# Editing a nanobody against a DUF7455 protein

The target was a DUF7455 domain-containing protein from Microbacterium.

Target sequence: MVPNADAPIEHVPSRLTSQDRCDACGAQAYIAATVNGSELLYCAHHGRRFAPRLRPLASRWTDETQRLGT

Starting nanobody, numbered sequentially along its chain: EVQLVESGGGLVQPGGSLRLSCAASRFTSNIRRLYWVRQAPGKGLEWVSEIRVSRNSIKYPDSVKGRFTISRDNAKNTLYLQMNSLRPEDTAVYYCAARGFSTGLPVNTLDFDYRGQGTLVTVSS

Predicted structure:
């Protein structure tokens, strides 16, 4: 994997671990959204469900759902 | 039902320190996040500290980072906020708050399931 400029690959670990739990259901979170200064965490299901309304409001959106393929 | 009661507010000089307490009357296992929030005179609510219960992960906004420390004592069902290097702009009513699991669409990140009555902190010389 080749990151784009200024993102050193060896210095950017996954932000989310198995200890990060979905705010809706408690499953492992793969999506993090910062809305009005608060970071919300969602599993792939709830993250996709809420994305149409939540992502336009988010100042930061982290999507690590690609990790589910491995 | 969870009831939250804040205490420890008061008058303190700039540069001083103060420790707030939040006693929970009872606790449920569905609580996911615990917060301190504040409301300055004539302003809206501002988030100032958060604990994520499952990871015990702690976050602060830049305005208080390095000066405020959130902690809890599970044996006493008590949440604390240690405030150091206080500034006049920290003057506010401070509330503790809690959020549980929610399957609804999140429309207001400051809409908590439980919030206490608040304790006043005044930072003035």
């Amino acid at each position: 994997m080749v990151p784009n400029a200024d993102a050193p690959i060896e210095h950017v670990p996954s932000r989310l671990t198995s200890q990060d739990r979905c705010d809706a259901c408690g499953a492992q979170a793969y999506i993090a959204a910062t809305v009005n200064g608060s970071e919300l965490l969602y599993c792939a299901h709830h993250g996709r469900r809420f994305a149409p309304r939540l992502r336009p409001l988010a100042s930061r959106w982290t999507d690590e759902t690609q990790r589910l393929g491995t | 039902e969870v009831q939250l009661v804040e205490s420890g507010g008061g008058l303190v000089q700039p540069g001083g320190s103060l420790r707030l307490s939040c006693a929970a009357s009872r606790f449920t296992s569905n609580i996911r996040r615990l917060y301190w929030v504040r409301q300055a005179p004539g302003k809206g609510l501002e988030w100032v500290s958060e604990i994520r219960v499952s990871r015990n992960s702690i976050k602060y906004p830049d305005s208080v980072k390095g000066r405020f420390t959130i902690s809890r004592d599970n044996a006493k069902n008590t949440l604390y906020l240690q405030m150091n290097s206080l500034r006049p702009e920290d003057t506010a009513v401070y509330y503790c708050a809690a959020r549980g699991f929610s399957t609804g669409l999140p429309v207001n990140t400051l809409d908590f399931d439980y919030r206490g009555q608040g304790t006043l902190v005044t930072v003035s010389s």

All structures and outcomes here were computed, and none was confirmed by experiment.

## CDR3 and the target's loop and helix

Relative to the reference (the best design so far, initially the starting nanobody), a candidate with p.Ser54Leu, p.Ser102Trp, p.Gly104Phe and p.Leu105Met was predicted to bind about the same. Leu54 settled against target Gln19 and Arg21, Trp102 against target Asp23 and Leu40, and Met105 reached target Leu54. Phe104 found no stable partner, and binder Arg52 left target Leu41. The added bulk brought no net gain and was not kept.

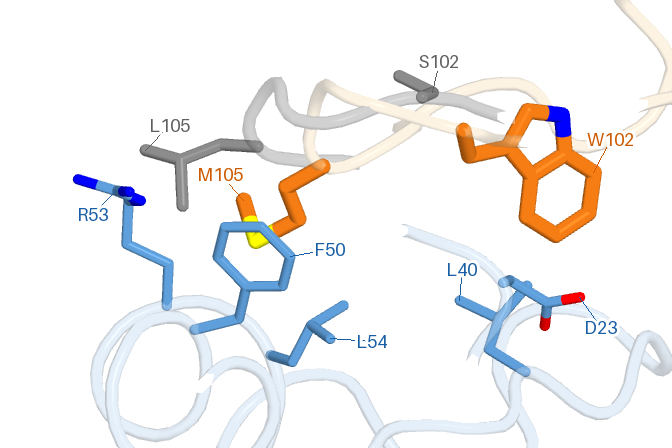
Edits p.Leu105Met and p.Ser102Trp near target Asp23, Leu40 and Phe50, with old side chains gray, new ones orange and target residues blue. The close-ups each come from a single predicted structure, whose polar contacts are dashed; a bond that most other predictions lack is treated as absent in the text.

In silico, p.Arg32Ala, p.Phe101Tyr, p.Thr103Glu and p.Val107Ile raised affinity. Where Thr103 had only grazed the target, Glu103 hydrogen-bonded to target His46 and formed a salt bridge with target Arg49. The ring at 101 shifted from target Ala24 and Cys25 to Arg21, Cys22 and Asp23, keeping Gly26. Ala32 and Ile107 made only glancing contact, and binder Arg52 lost its salt bridge to target Asp20. The new charge pair plausibly helped, though no edit was isolated. This candidate became the reference.

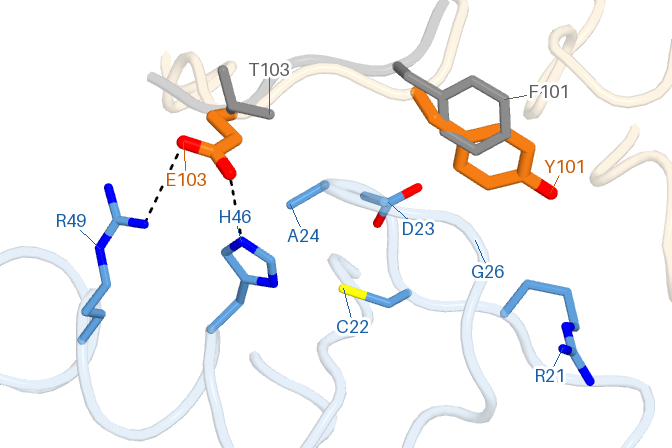
Edits p.Phe101Tyr and p.Thr103Glu beside target Arg21, Asp23, His46 and Arg49.

With p.Arg33Asn, p.Glu103Asp and p.Pro106Leu, predicted affinity slipped. The model could not place this candidate reliably, so its contacts were unknown. In the reference, Arg33 paired with target Asp23 and Pro106 rested on target Leu40. Neutral asparagine cannot form that salt bridge, which may have contributed.

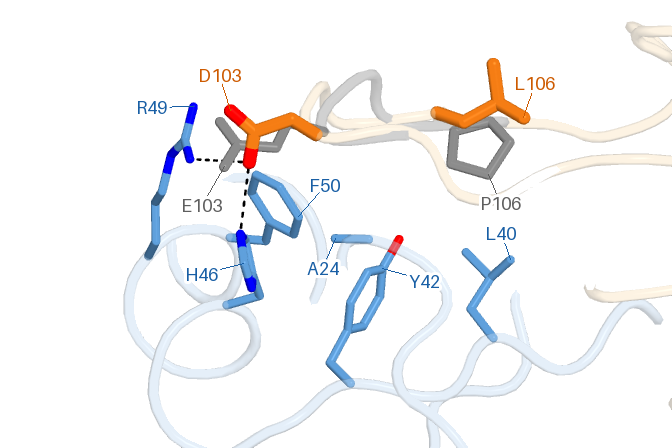
Edits p.Glu103Asp and p.Pro106Leu with target Leu40, His46 and Arg49.

The model indicated that p.Gly100Arg, p.Tyr101Trp, p.Ile107Val and p.Thr109Gln weakened the interface. No dependable binding geometry emerged. Tryptophan may have been too bulky for the place Tyr101 held on the target loop, but the accompanying edits left the cause open.

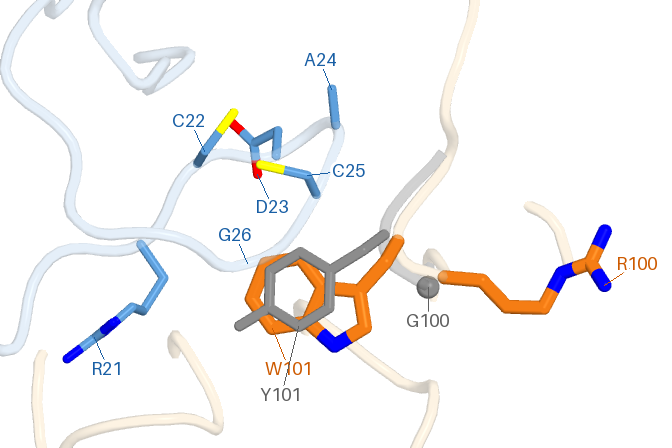
Edits p.Tyr101Trp and p.Gly100Arg by the target loop from Arg21 to Gly26.

Evaluated with p.Tyr101Arg and p.Ser102Thr, the nanobody was expected to bind more weakly than the reference. Arg101 gained a hydrogen bond to the backbone of target Cys22 but lost tyrosine's contact with target Arg21, a like charge. Thr102 kept the backbone hydrogen bond to target Asp23 and dropped the one to Ala24, suggesting a looser fit between the two loops.

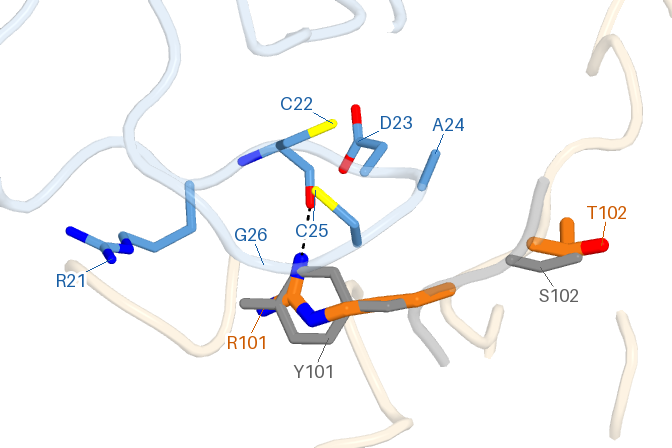
Edits p.Tyr101Arg and p.Ser102Thr with target Arg21, Cys22, Asp23 and Ala24.

The set p.Arg33Trp, p.Ser54Gln, p.Glu103Phe and p.Ile107Asn fell far behind the reference in the prediction. Its placement was uncertain. Aromatic rings replaced the charged partners of both target Asp23 and target Arg49, a likely cost on such a polar surface.

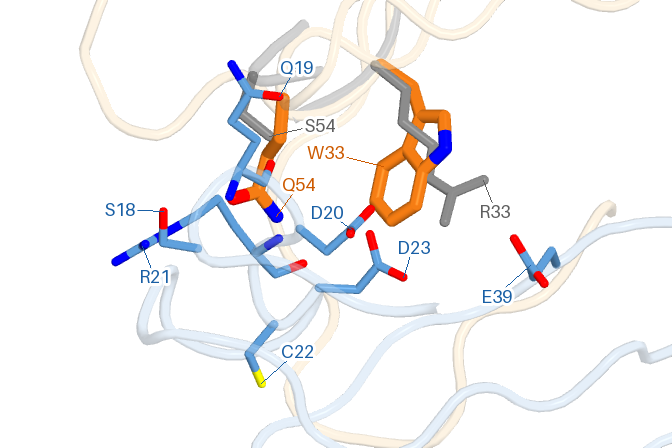
Edits p.Ser54Gln and p.Arg33Trp, laid onto the earlier design's pose, near target Gln19, Arg21, Asp23 and Glu39.

Compared with the reference, p.Tyr101His and p.Pro106Thr gave worse predicted binding. The smaller His101 hydrogen-bonded to the backbone of target Cys22 but no longer covered Arg21 or Asp23, and Thr106 only brushed target Leu40. Unedited binder Glu103 also lost its salt bridge to target Arg49, so the effects apparently spread along CDR3. A new hydrogen bond from binder Thr109 to target Ser38 did not make up the difference.

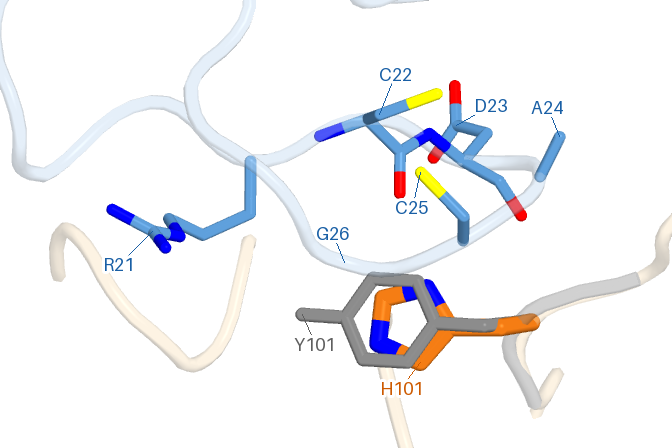
Edit p.Tyr101His beside target residues Arg21 through Gly26.

In the computation, p.Ala32Arg, p.Tyr101Phe, p.Glu103Asp and p.Ile107Val lowered affinity. Three of these restored starting residues. Arg32 lay against target Arg21, while Phe101 slid back to target Ala24 and Cys25. Asp103 kept the negative charge but lost the bonds to target His46 and Arg49. Aspartate is one carbon shorter than glutamate, so reach probably mattered as well as charge.

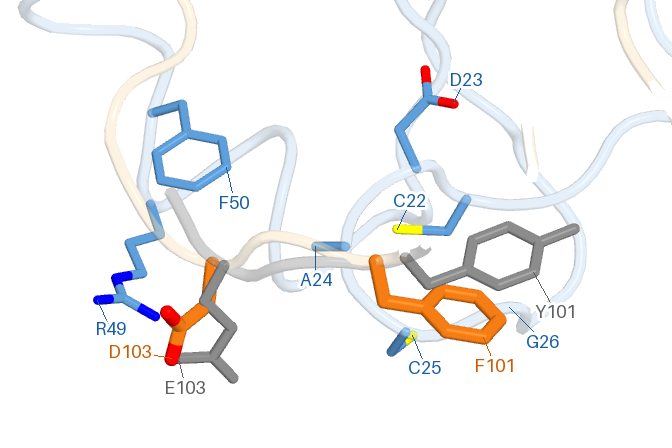
Edits p.Tyr101Phe and p.Glu103Asp with target Ala24, Cys25 and Arg49.

When p.Ser54Glu and p.Tyr101Trp were made, modelled affinity dropped. Ser54 had hydrogen-bonded to the backbone of target Gln19, but the new complex was too uncertain to show what replaced that bond. Tryptophan at 101 had now appeared in two losing candidates, though never alone.

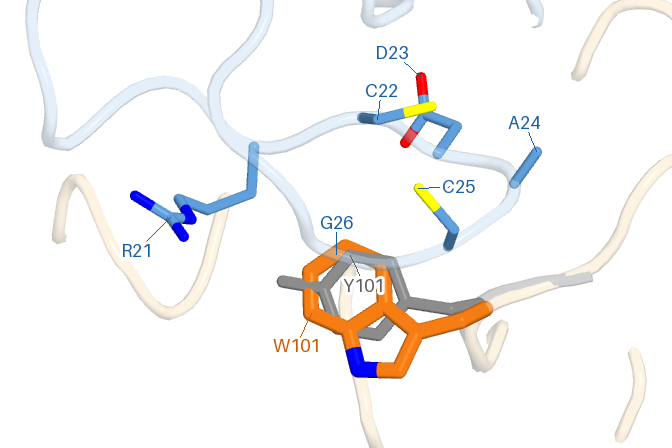
Edit p.Tyr101Trp next to the target loop spanning Arg21 to Gly26.

## The flanks of CDR3

According to the model, p.Gly100Arg and p.Thr109Pro strengthened the interface. Arg100, like the glycine before it, only skimmed target Asp23. Position 109 moved from target Ser38 to Asn36, and binder Ile107 gained a backbone hydrogen bond to that same asparagine. Proline restricts the backbone and may have held CDR3 in a suitable shape, although its effect was not separated from that of Arg100. Both edits entered the reference.

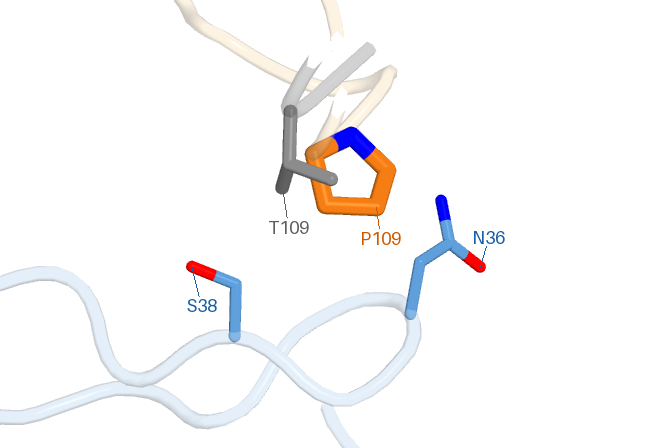
Edit p.Thr109Pro with target Asn36 and Ser38.

## CDR2 and the middle of CDR3

A candidate carrying p.Arg52Asn and p.Leu105Met was predicted to bind far more weakly than the reference. Asn52 lost arginine's salt bridge to target Glu39 and hardly reached target Leu41. Met105 kept target Arg53 but gave up Phe50 and Leu54, and binder Pro106 and Ile107 lost contacts too. Met105 had appeared earlier in a candidate with no net penalty, which cast more suspicion on the loss of Arg52.

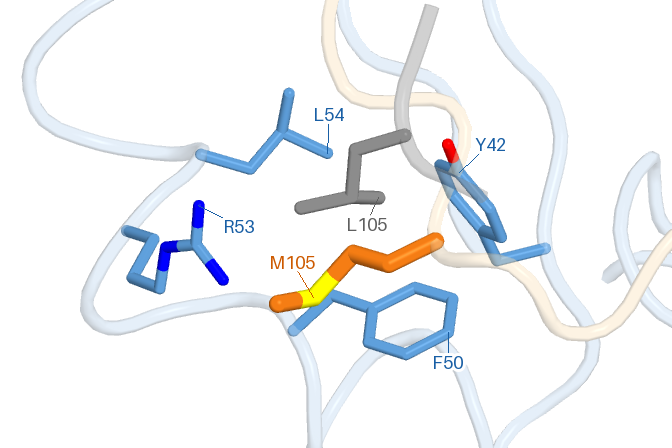
Edit p.Leu105Met among target Tyr42, Phe50, Arg53 and Leu54.

Together, p.Arg52Thr, p.Ser54Thr, p.Arg100Asn and p.Tyr101Phe underperformed the reference by a wide computed margin. The model settled on no trustworthy arrangement. Threonine has neither the length nor the charge with which Arg52 engaged target Glu39, one possible cause among several.

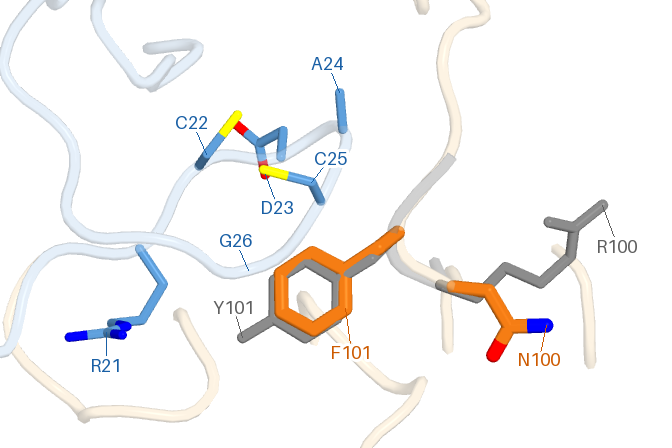
Edits p.Tyr101Phe and p.Arg100Asn near target Arg21, Asp23 and Gly26.

Against the reference, p.Ser54Pro, p.Tyr101Ser and p.Ser102Asp were expected to make binding far worse. New contacts could not be assigned. All three original residues had touched the target stretch from Gln19 to Gly26, and removing the ring while placing an acid near target Asp23 could have spoiled that fit.

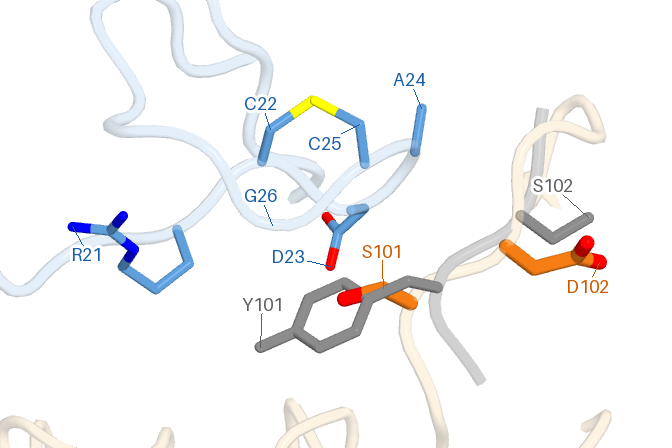
Edits p.Tyr101Ser and p.Ser102Asp with target Arg21, Asp23 and Ala24.

In silico, p.Arg55Thr, p.Lys59Ile and p.Tyr101Met sharply reduced affinity. The candidate's position on the target was unresolved. In the reference, Arg55 formed a salt bridge with target Asp20, and Lys59 another with target Glu39. Removing both positive charges probably hurt, as may the loss of the tyrosine ring.

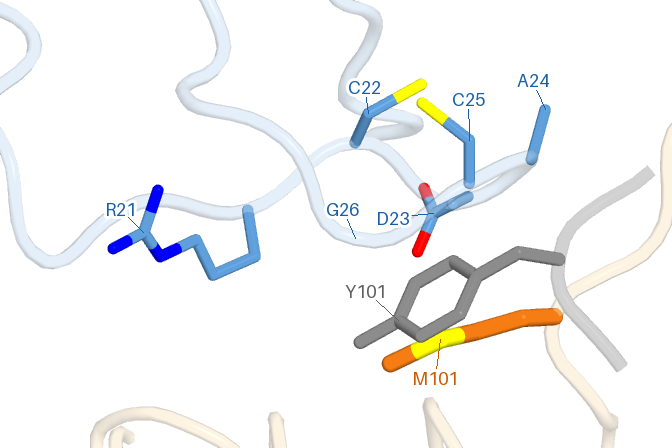
Edit p.Tyr101Met alongside target Arg21 through Gly26.

With p.Arg52Ser, p.Leu105Val and p.Pro109Glu, predicted affinity fell steeply. There was again no reliable structure to inspect. Serine could not replace the charge of Arg52, the shorter valine may have fallen short of target Phe50 and Leu54, and glutamate lacked proline's backbone restraint.

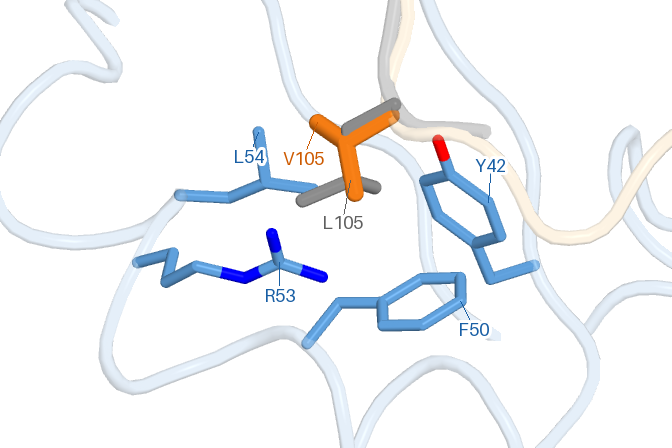
Edit p.Leu105Val with target Tyr42, Phe50, Arg53 and Leu54.

## The rim of the interface

The model found that p.Ile58Thr, p.Gly104Glu and p.Asn108Asp strengthened the interface. None of these positions held a lasting contact with the target before or after, so the contacts did not explain the gain. All three edits were carried into the reference.

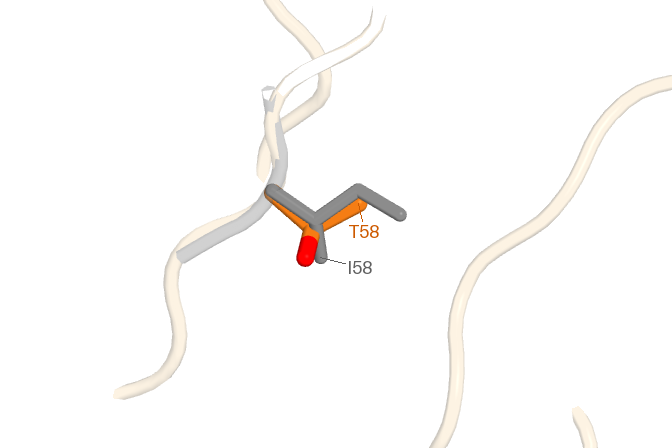
Edit p.Ile58Thr, with no target residue close enough to be drawn.

## Around the target's acidic residues

Evaluated with p.Arg33Lys, p.Tyr101Ile and p.Glu103Ser, the nanobody was predicted to bind far more weakly. Lys33 kept the hydrogen bond to the backbone of target Glu39 and added one to target Ser38, but lost the salt bridge to target Asp23. Binder Arg52 picked up that acid and released target Asp20. Ile101 shifted to target Ala24 and Cys25, while Ser103 lost the bonds to target His46 and Arg49. Keeping the charge at 33 had not been enough to keep its pairing in this candidate.

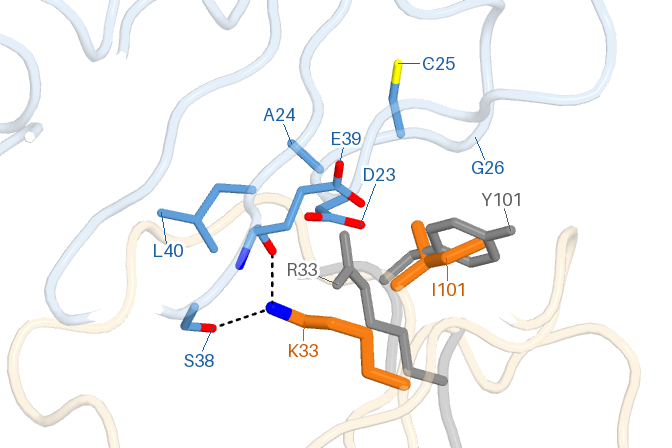
Edits p.Tyr101Ile and p.Arg33Lys near target Asp23, Ala24, Ser38 and Glu39.

The pair p.Arg52His and p.Ser102Arg stood far below the reference in the prediction. His52 still leaned on target Leu41 but formed neither of arginine's salt bridges to target Asp20 and Glu39. Arg102 preserved the backbone hydrogen bonds to target Asp23 and Ala24, while binder Ile107 and Pro109 let go of target Asn36. Histidine is shorter and mostly neutral, so the missing charge pairs were a likely cause.

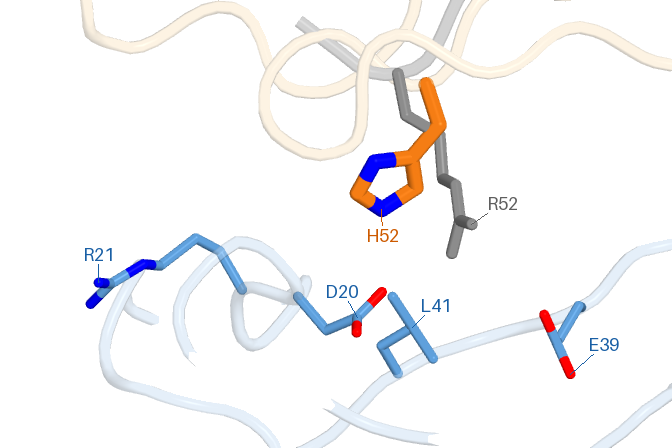
Edit p.Arg52His with target Asp20, Arg21, Glu39 and Leu41.

## What the whole interface favored

The best design combined p.Arg32Ala, p.Ile58Thr, p.Gly100Arg, p.Phe101Tyr, p.Thr103Glu, p.Gly104Glu, p.Val107Ile, p.Asn108Asp and p.Thr109Pro. It was predicted to bind far better than the starting nanobody, with moderate confidence in the modelled interface.

Final sequence: EVQLVESGGGLVQPGGSLRLSCAASRFTSNIARLYWVRQAPGKGLEWVSEIRVSRNSTKYPDSVKGRFTISRDNAKNTLYLQMNSLRPEDTAVYYCAARRYSEELPIDPLDFDYRGQGTLVTVSS

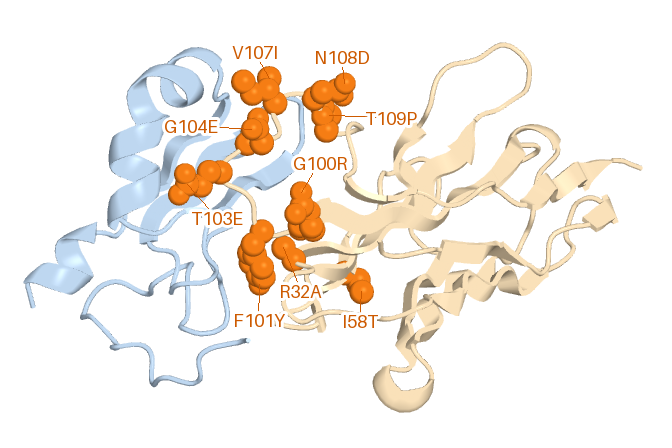
The whole final complex, with the target pale blue, the binder pale orange and side chains that differ from the start as orange spheres.

The predictions favored long, positive side chains facing the target's acids: binder Arg33 at Asp23, Arg52 at Asp20 and Glu39, and Arg55 at Asp20. Along the target loop from Gln19 to Gly26, they favored tyrosine at binder position 101 and small serines at 54 and 102. The target helix was best matched by binder Glu103, long enough to reach His46 and Arg49, and by hydrophobic Leu105 against Phe50 and Leu54. Binder Pro106 rested on target Leu40, while Ile107 and Pro109 engaged target Asn36.

The predictions argued most clearly against replacing Arg52, since every candidate that did so fared far worse. Candidates that gave up Arg33, Tyr101, Glu103 or Pro106 also lost ground, and extra hydrophobic bulk around 54, 102 and 104 bought nothing. Because the edits always came in groups, each of these preferences remained an inference from recurring patterns.